# Substitutions in a minibinder against a SirA family protein

The target was a SirA family protein from Caulobacterales.

Target sequence: MTGESGDIIVDARGHHCPVPTLRLRRALETADAGGVVRLLADDPMARIDVPHFVQEAGLELLEGPAAEGPLSFRVRKPHPEAGSPSR

Starting binder sequence: SPPASIAEFDSLSEEDKIDAVDMLFKPAAHYNGAEDPIVKGMIHAHFILAVTMAEKLKPKVAADYAADIERARGIIAEYDRLNQ

Structure prediction before any mutation:
């Protein structure tokens, strides 16, 4: 399911740690480089789990949750670095 | 809640359980230096879940996380000591 901006939508509301972040990981594993996933969650643990996963995985956190309302994160799979030598 | 998290974890496939545990232990370096007491409490709960879930894996698989479990137990114990 894609959102208005072309985001892939992962709706994990009603699920508990670690399921929301695991579903985000699964979506990003199959996303194209530059692809954006929006995760929806309501488990408060996602507030710490998602940013840490994103940082550890080398992903880009484009948008964190608003102060109020449901938790929503936008995460981008970066493009591979151009010109990186394999030698 | 911890009971709900454990129940949902128990329903995962073996592959998903392993990946969840692996993912839960990776961010340990990012928890150093947290100042907000609410964030510290959430980190404490996070590691309690990580250890509990890892110890529910098959013994040979759980053995791969022994060092992570020991480190997490140290973090949990330090929090408990400081927040009596």
């Amino acid at each position: 399911m894609t959102g208005e901006s072309g985001d892939i939508i992962v709706d994990a509301r009603g699920h508990h740690c670690p399921v929301p972040t695991l579903r985000l990981r699964r979506a990003l594993e199959t996303a194209d480089a530059g692809g954006v996933v929006r995760l929806l969650a309501d488990d408060p643990m996602a507030r710490i789990d998602v940013p840490h996963f994103v940082q550890e995985a080398g992903l880009e956190l484009l948008e964190g949750p608003a102060a109020e309302g449901p938790l929503s994160f936008r995460v981008r799979k970066p493009h591979p670095e151009a010109g990186s030598p394999s030698r | 809640s911890p009971p709900a998290s454990i129940a949902e974890f128990d329903s995962l496939s073996e592959e998903d359980k392993i990946d969840a545990v692996d993912m839960l232990f990776k961010p340990a370096a990012h928890y150093n230096g947290a100042e907000d007491p609410i964030v510290k409490g959430m980190i404490h709960a996070h590691f309690i879940l990580a250890v509990t879930m890892a110890e529910k894996l098959k013994p040979k698989v759980a053995a791969d996380y022994a060092a992570d479990i020991e480190r997490a137990r140290g973090i949990i114990a330090e929090y408990d000591r400081l927040n009596q």

Every structure and every effect on binding described here was predicted by computation, not measured.

## 1. P3E

The P3E design scored far below the starting binder, which remained the incumbent. Neither proline nor glutamate at this helix 1 position made steady contact with the target, yet the pose shifted. Binder A4 left target H16, and binder S5 and E8 lost their hydrogen bonds to the target's C17 backbone and H15, respectively. New polar contacts formed nearby, including a salt bridge from binder E8 to target R23. The proline may have helped position the start of the helix against this target loop.

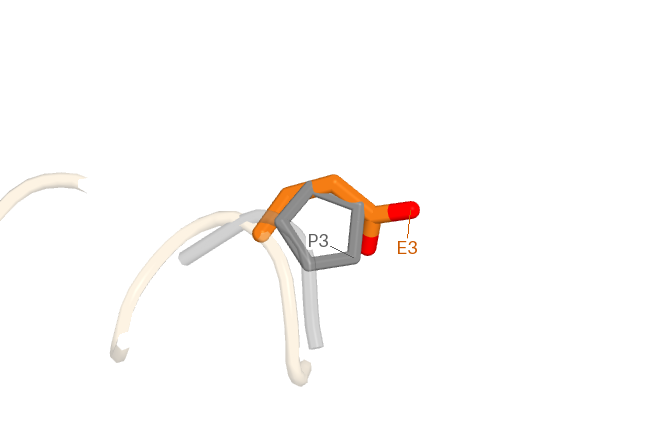
P3E, with the old binder laid onto the new pose, the old side chain gray and the new one orange; target residues, blue in other close-ups, are too distant to appear. The close-ups each come from a single predicted structure, whose polar contacts are dashed; the text follows the consensus of the predictions, so the two can differ.

## 2. H44R, A67G and D80E

Together, H44R, A67G and D80E ranked lower than the incumbent. Position 44 in helix 4 and the other two in helix 5 had no lasting target contact before or after, so the interface offered no explanation. Glycine may have destabilized helix 5, but it was not tested alone.

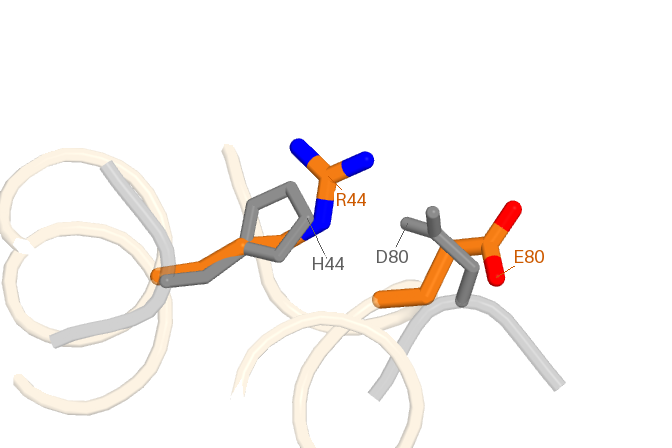
H44R and D80E, with no target residue near enough to draw.

## 3. L12V and D19Q

Pairing L12V with D19Q put the design far below the incumbent. The binder's loop residue L12 had rested against target L22, while D19 in helix 2 had formed salt bridges with target R25 and R26. The variant could not be placed reliably on the target, so its contacts were unknown. The shorter hydrophobic side chain, the missing charge or both could have been responsible.

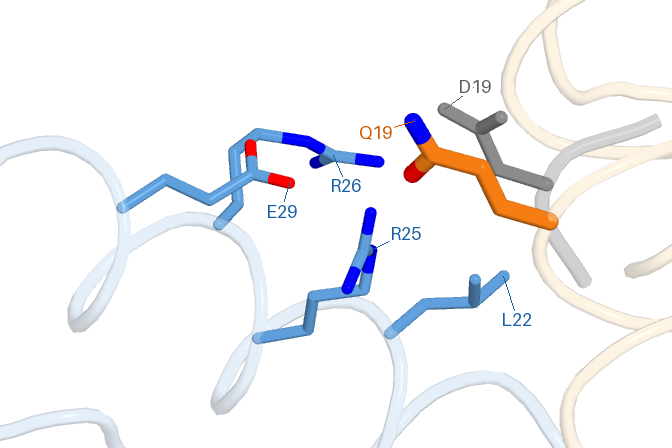
D19Q with target L22, R25, R26 and E29.

## 4. M23I

M23I scored above the incumbent and was carried forward. In helix 2, the methionine had reached across target T21, L22, R25 and F53. Isoleucine kept only T21 and L22, while binder L12 gained contact with target V19. A branched, less flexible hydrophobic side chain seemed to suit this patch, even with a shorter reach.

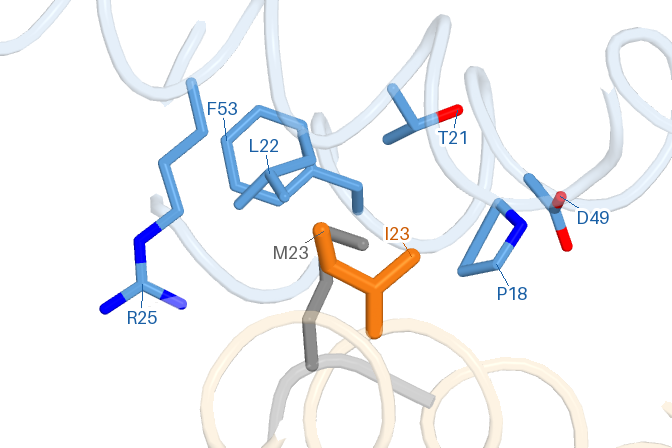
M23I among target P18, T21, L22, R25, D49 and F53.

## 5. E8F, M42Y and H46E

The design carrying E8F, M42Y and H46E ranked far lower than the incumbent. In helix 1, E8 had hydrogen-bonded to target H15 and the H16 backbone; phenylalanine lay against target V19 and L22 instead. In helix 4, Y42 preserved the methionine's contacts with target P44, M45 and I48, but H46E replaced a hydrogen bond to target D49 with a like charge beside it. Lost hydrogen bonds and repulsion were both plausible causes, and could not be separated.

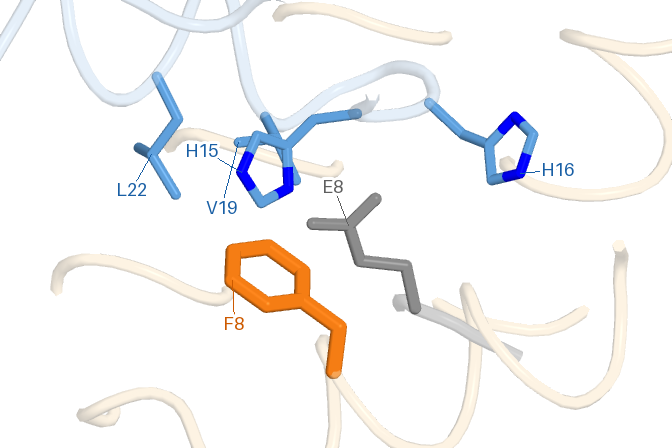
E8F with target H15, H16, V19 and L22.

## 6. P27I and G41P

With P27I and G41P, the design ranked higher and became the incumbent. In helix 2, P27 had touched target H52, whereas isoleucine reached D49 as well. Position 41 in helix 4 made no steady contact either way. Some packing was lost elsewhere, between binder D19 and target R25 and R26, and between binder M42 and target P44. Isoleucine may have filled the interface better or regularized helix 2, although the new proline could also have contributed.

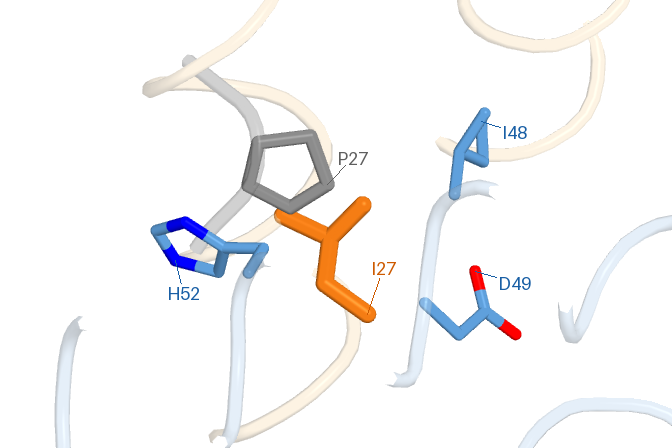
P27I beside target I48, D49 and H52.

## 7. D64K, E70K and I76L

D64K, E70K and I76L scored about level with the incumbent and were not kept. All three lay in helix 5, and neither the old nor the new residues engaged the target, which may explain why two charge reversals were tolerated.

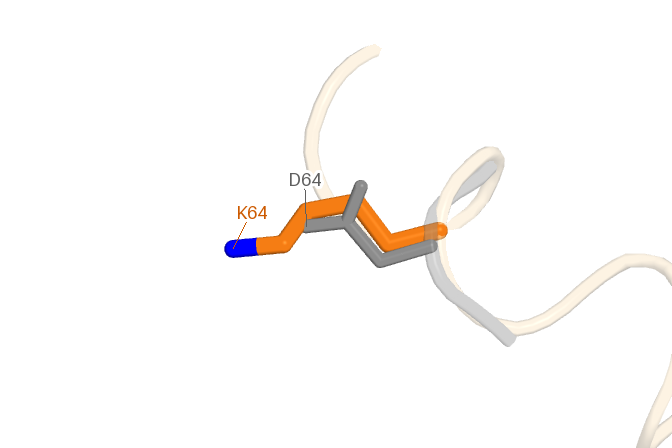
D64K, with no target residue within drawing distance.

## 8. A4S, E15R and D16L

Combining A4S, E15R and D16L left the ranking about the same, and the incumbent stayed. Serine at position 4 met target H16 as alanine had. In helix 2, E15R removed a glancing contact with target R26, and D16L exchanged a salt bridge to R26 and packing against target L22 for faint contacts with L22 and R25. Binder D19 also lost its bridge to R26 but settled against target R25, and binder L49 gained target M45. Either the R26 bridges were dispensable or the new packing compensated.

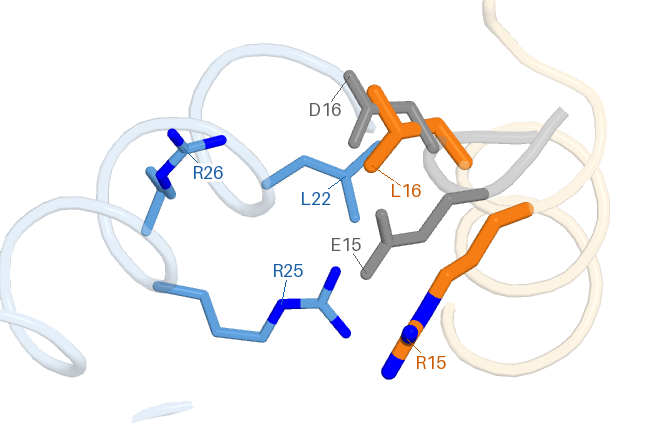
D16L and E15R with target L22, R25 and R26.

## 9. E15I

E15I ranked alongside the incumbent without replacing it. Both glutamate and isoleucine only grazed target R26, suggesting that side-chain chemistry mattered little at this edge of the interface.

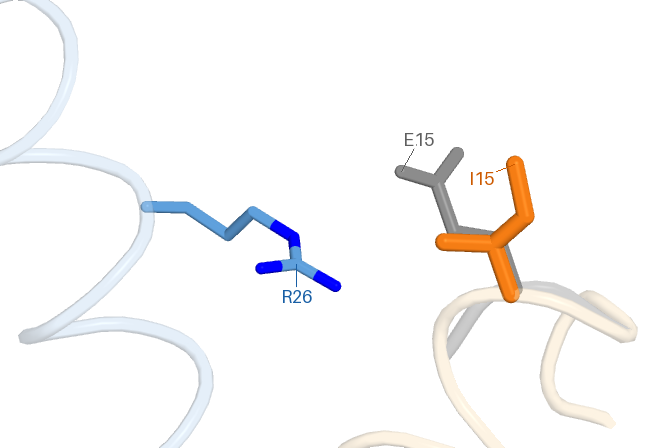
E15I near target R26.

## 10. A28V, P37L and E70K

A28V, P37L and E70K together scored above the incumbent, and all three were retained. These positions, in helices 2, 3 and 5 respectively, had no persistent target contact in either design. Elsewhere, binder H30 gained a hydrogen bond to target E56, and binder D19 and M42 recovered their packing against target R25 and P44. That suggested an indirect adjustment in how the helices sat. No single substitution could be credited, and E70K had already appeared in the neutral design 7.

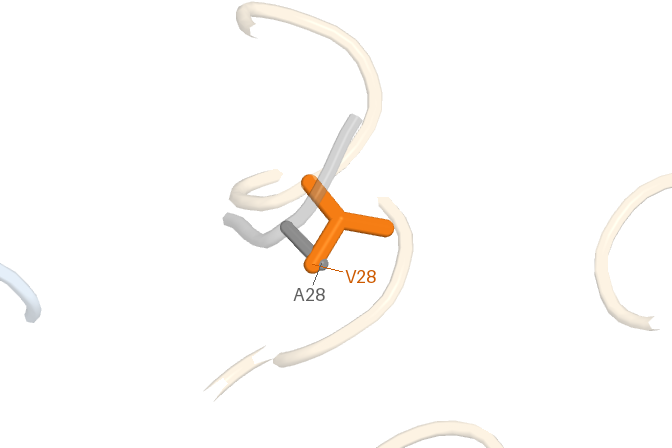
A28V, with no target residue close enough to show.

## 11. I23L

The I23L design scored roughly even with the incumbent, so isoleucine stayed. Leucine held target T21 but lost L22. Binder K26 gained contact with target E56, while binder H30 lost its hydrogen bond there, and binder D16 and D19 lost packing against target L22 and R25. Either branched aliphatic residue apparently served at position 23.

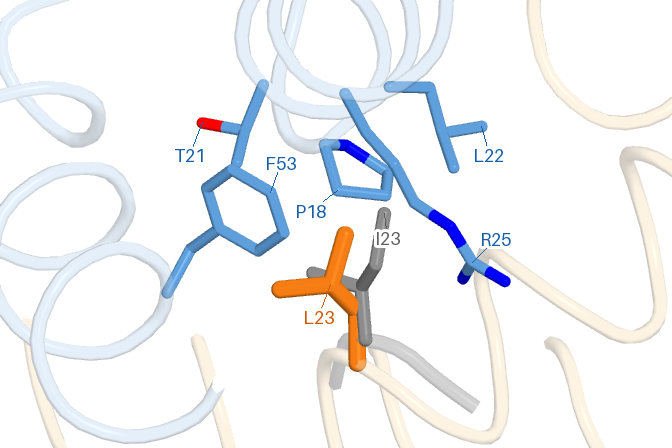
I23L among target P18, T21, L22, R25 and F53.

## 12. D19F, A20G and Y31F

Introducing D19F, A20G and Y31F dropped the design below the incumbent. F19 spread over target T21, L22, R25 and F53, but gave up the salt bridges to R25 and R26. Binder A20 had sat against target P18, whereas glycine only skimmed P18 and L22. In the loop after helix 2, Y31F lost contact with target H52. Binder I23 and L24 also lost target L22 and P18, respectively. The added contacts, including binder I27 against target I48, seemingly did not repay these combined losses.

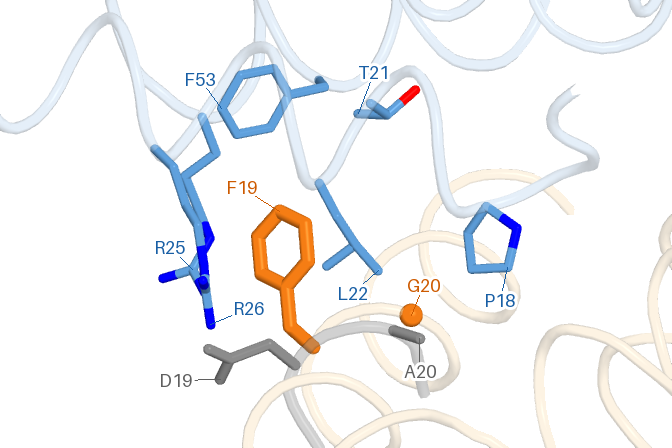
D19F and A20G with target P18, T21, L22, R25, R26 and F53.

## 13. E8K and H46E

E8K with H46E ranked far lower than the incumbent. Binder E8 had hydrogen-bonded to target H15 and H16, and binder H46 had lain against target M45 and I48 while hydrogen-bonding to D49. No dependable pose emerged for the variant. As in design 5, changing both polar residues was costly, but neither design isolated their separate contributions.

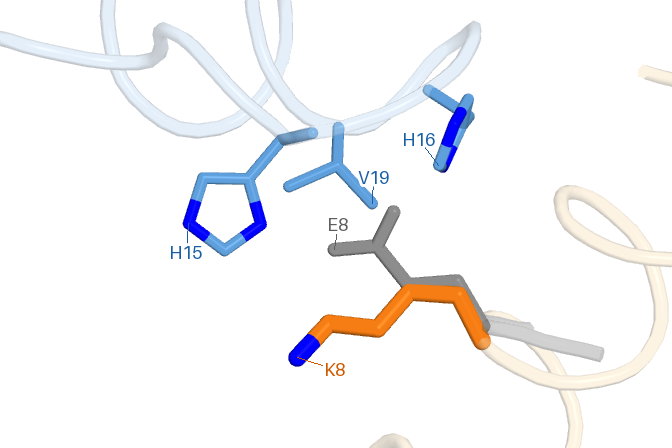
E8K, with the variant laid onto the earlier design's pose, beside target H15, H16 and V19.

## 14. E35Y, M42L and A45Q

E35Y, M42L and A45Q produced a near tie, leaving the incumbent in place. Position 35 in helix 3 stayed out of the interface. In helix 4, L42 kept target I48 but lost P44 and M45, while Q45 touched target M45 as alanine had. This patch appeared to accept some variation in side-chain shape.

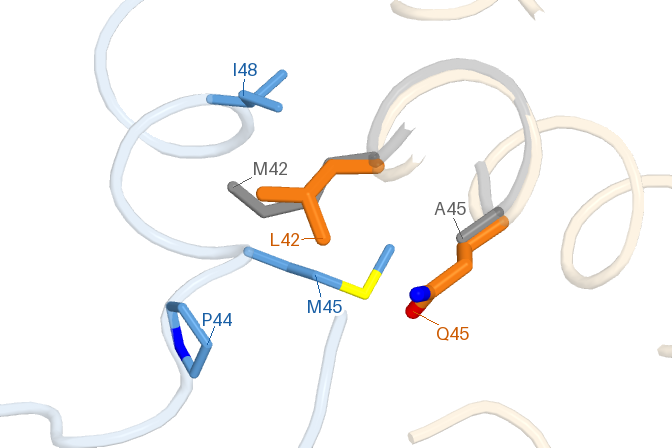
M42L and A45Q with target P44, M45 and I48.

## 15. A4Q

A4Q scored on a par with the incumbent and was not adopted. Glutamine preserved the contact with target H16, as serine had earlier, so position 4 seemed permissive. A new salt bridge between binder D22 and target R25 brought no evident advantage.

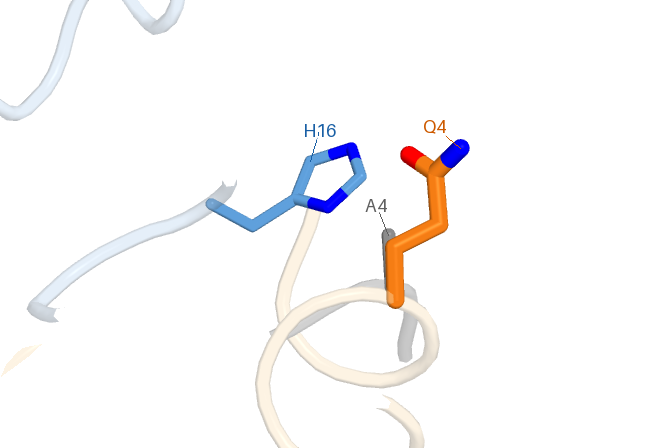
A4Q beside target H16.

## 16. I23N, H30S and L49I

The combination of I23N, H30S and L49I scored far below the incumbent. Where isoleucine had nestled against target T21 and L22, asparagine only brushed T21, R25 and F53. S30 in helix 2 lost the hydrogen bond to target E56 and scarcely reached H52, while I49 in helix 4 retained target C17 and M45. Binder L24 lost target P18, and binder L12 moved from target V19 to L22. Poorer packing at positions 23 and 30 was a likely cause, though L49I could not be excluded.

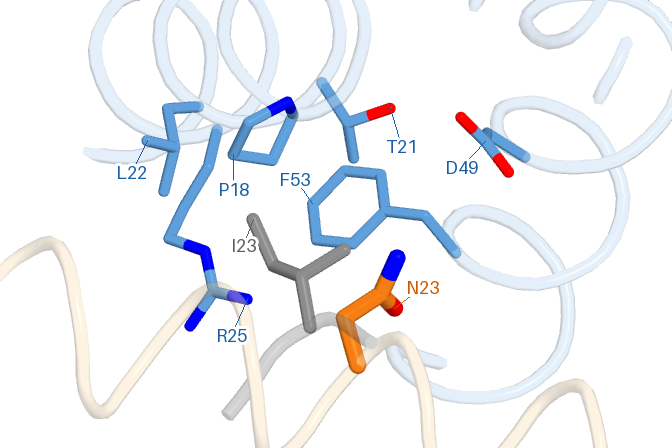
I23N among target P18, T21, L22, R25, D49 and F53.

## The final binder and what the predictions favored

Design 10 was the best overall and ranked far higher than the start, with a confidently predicted interface. It carried M23I, P27I, A28V, P37L, G41P and E70K.

Final binder sequence: SPPASIAEFDSLSEEDKIDAVDILFKIVAHYNGAEDLIVKPMIHAHFILAVTMAEKLKPKVAADYAADIKRARGIIAEYDRLNQ

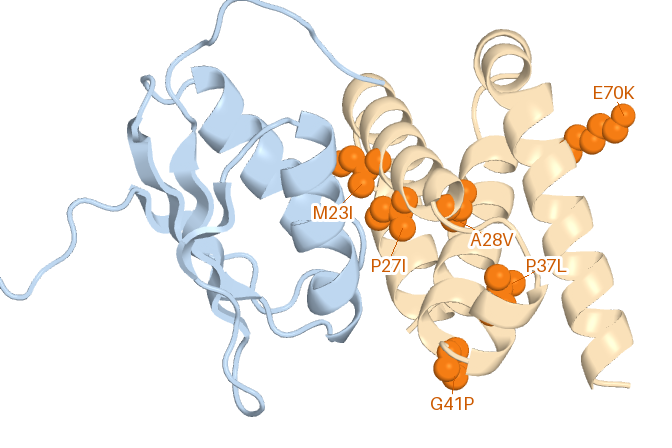
The whole final complex, with the target pale blue, the binder pale orange and the side chains that differ from the start shown as orange spheres.

The predictions favored a hydrophobic face built from binder helices 2 and 4. The clearest evidence was for a branched aliphatic residue at position 23, beside target T21 and L22. Binder I27, which arrived with P41, covered target D49 and H52. Binder A20, L24 and M53 surrounded target P18, while binder M42 and L49 met target M45 and its neighbors.

Around that face, the favored designs kept matched polar partners: binder E8 for target H15 and H16, binder H46 for target D49, binder D19 for target R25, and binder H30 for target H52 and E56. Support for these came only from combined substitutions. Binder positions 4 and 15 were tolerant, and positions outside the interface could still move the ranking in either direction.

The predictions argued against replacing binder P3 with glutamate. Less directly, they disfavored an acid facing target D49, loss of the binder's acids at positions 8 and 19, glycine within its helices, a short side chain at position 30, and a polar one at position 23.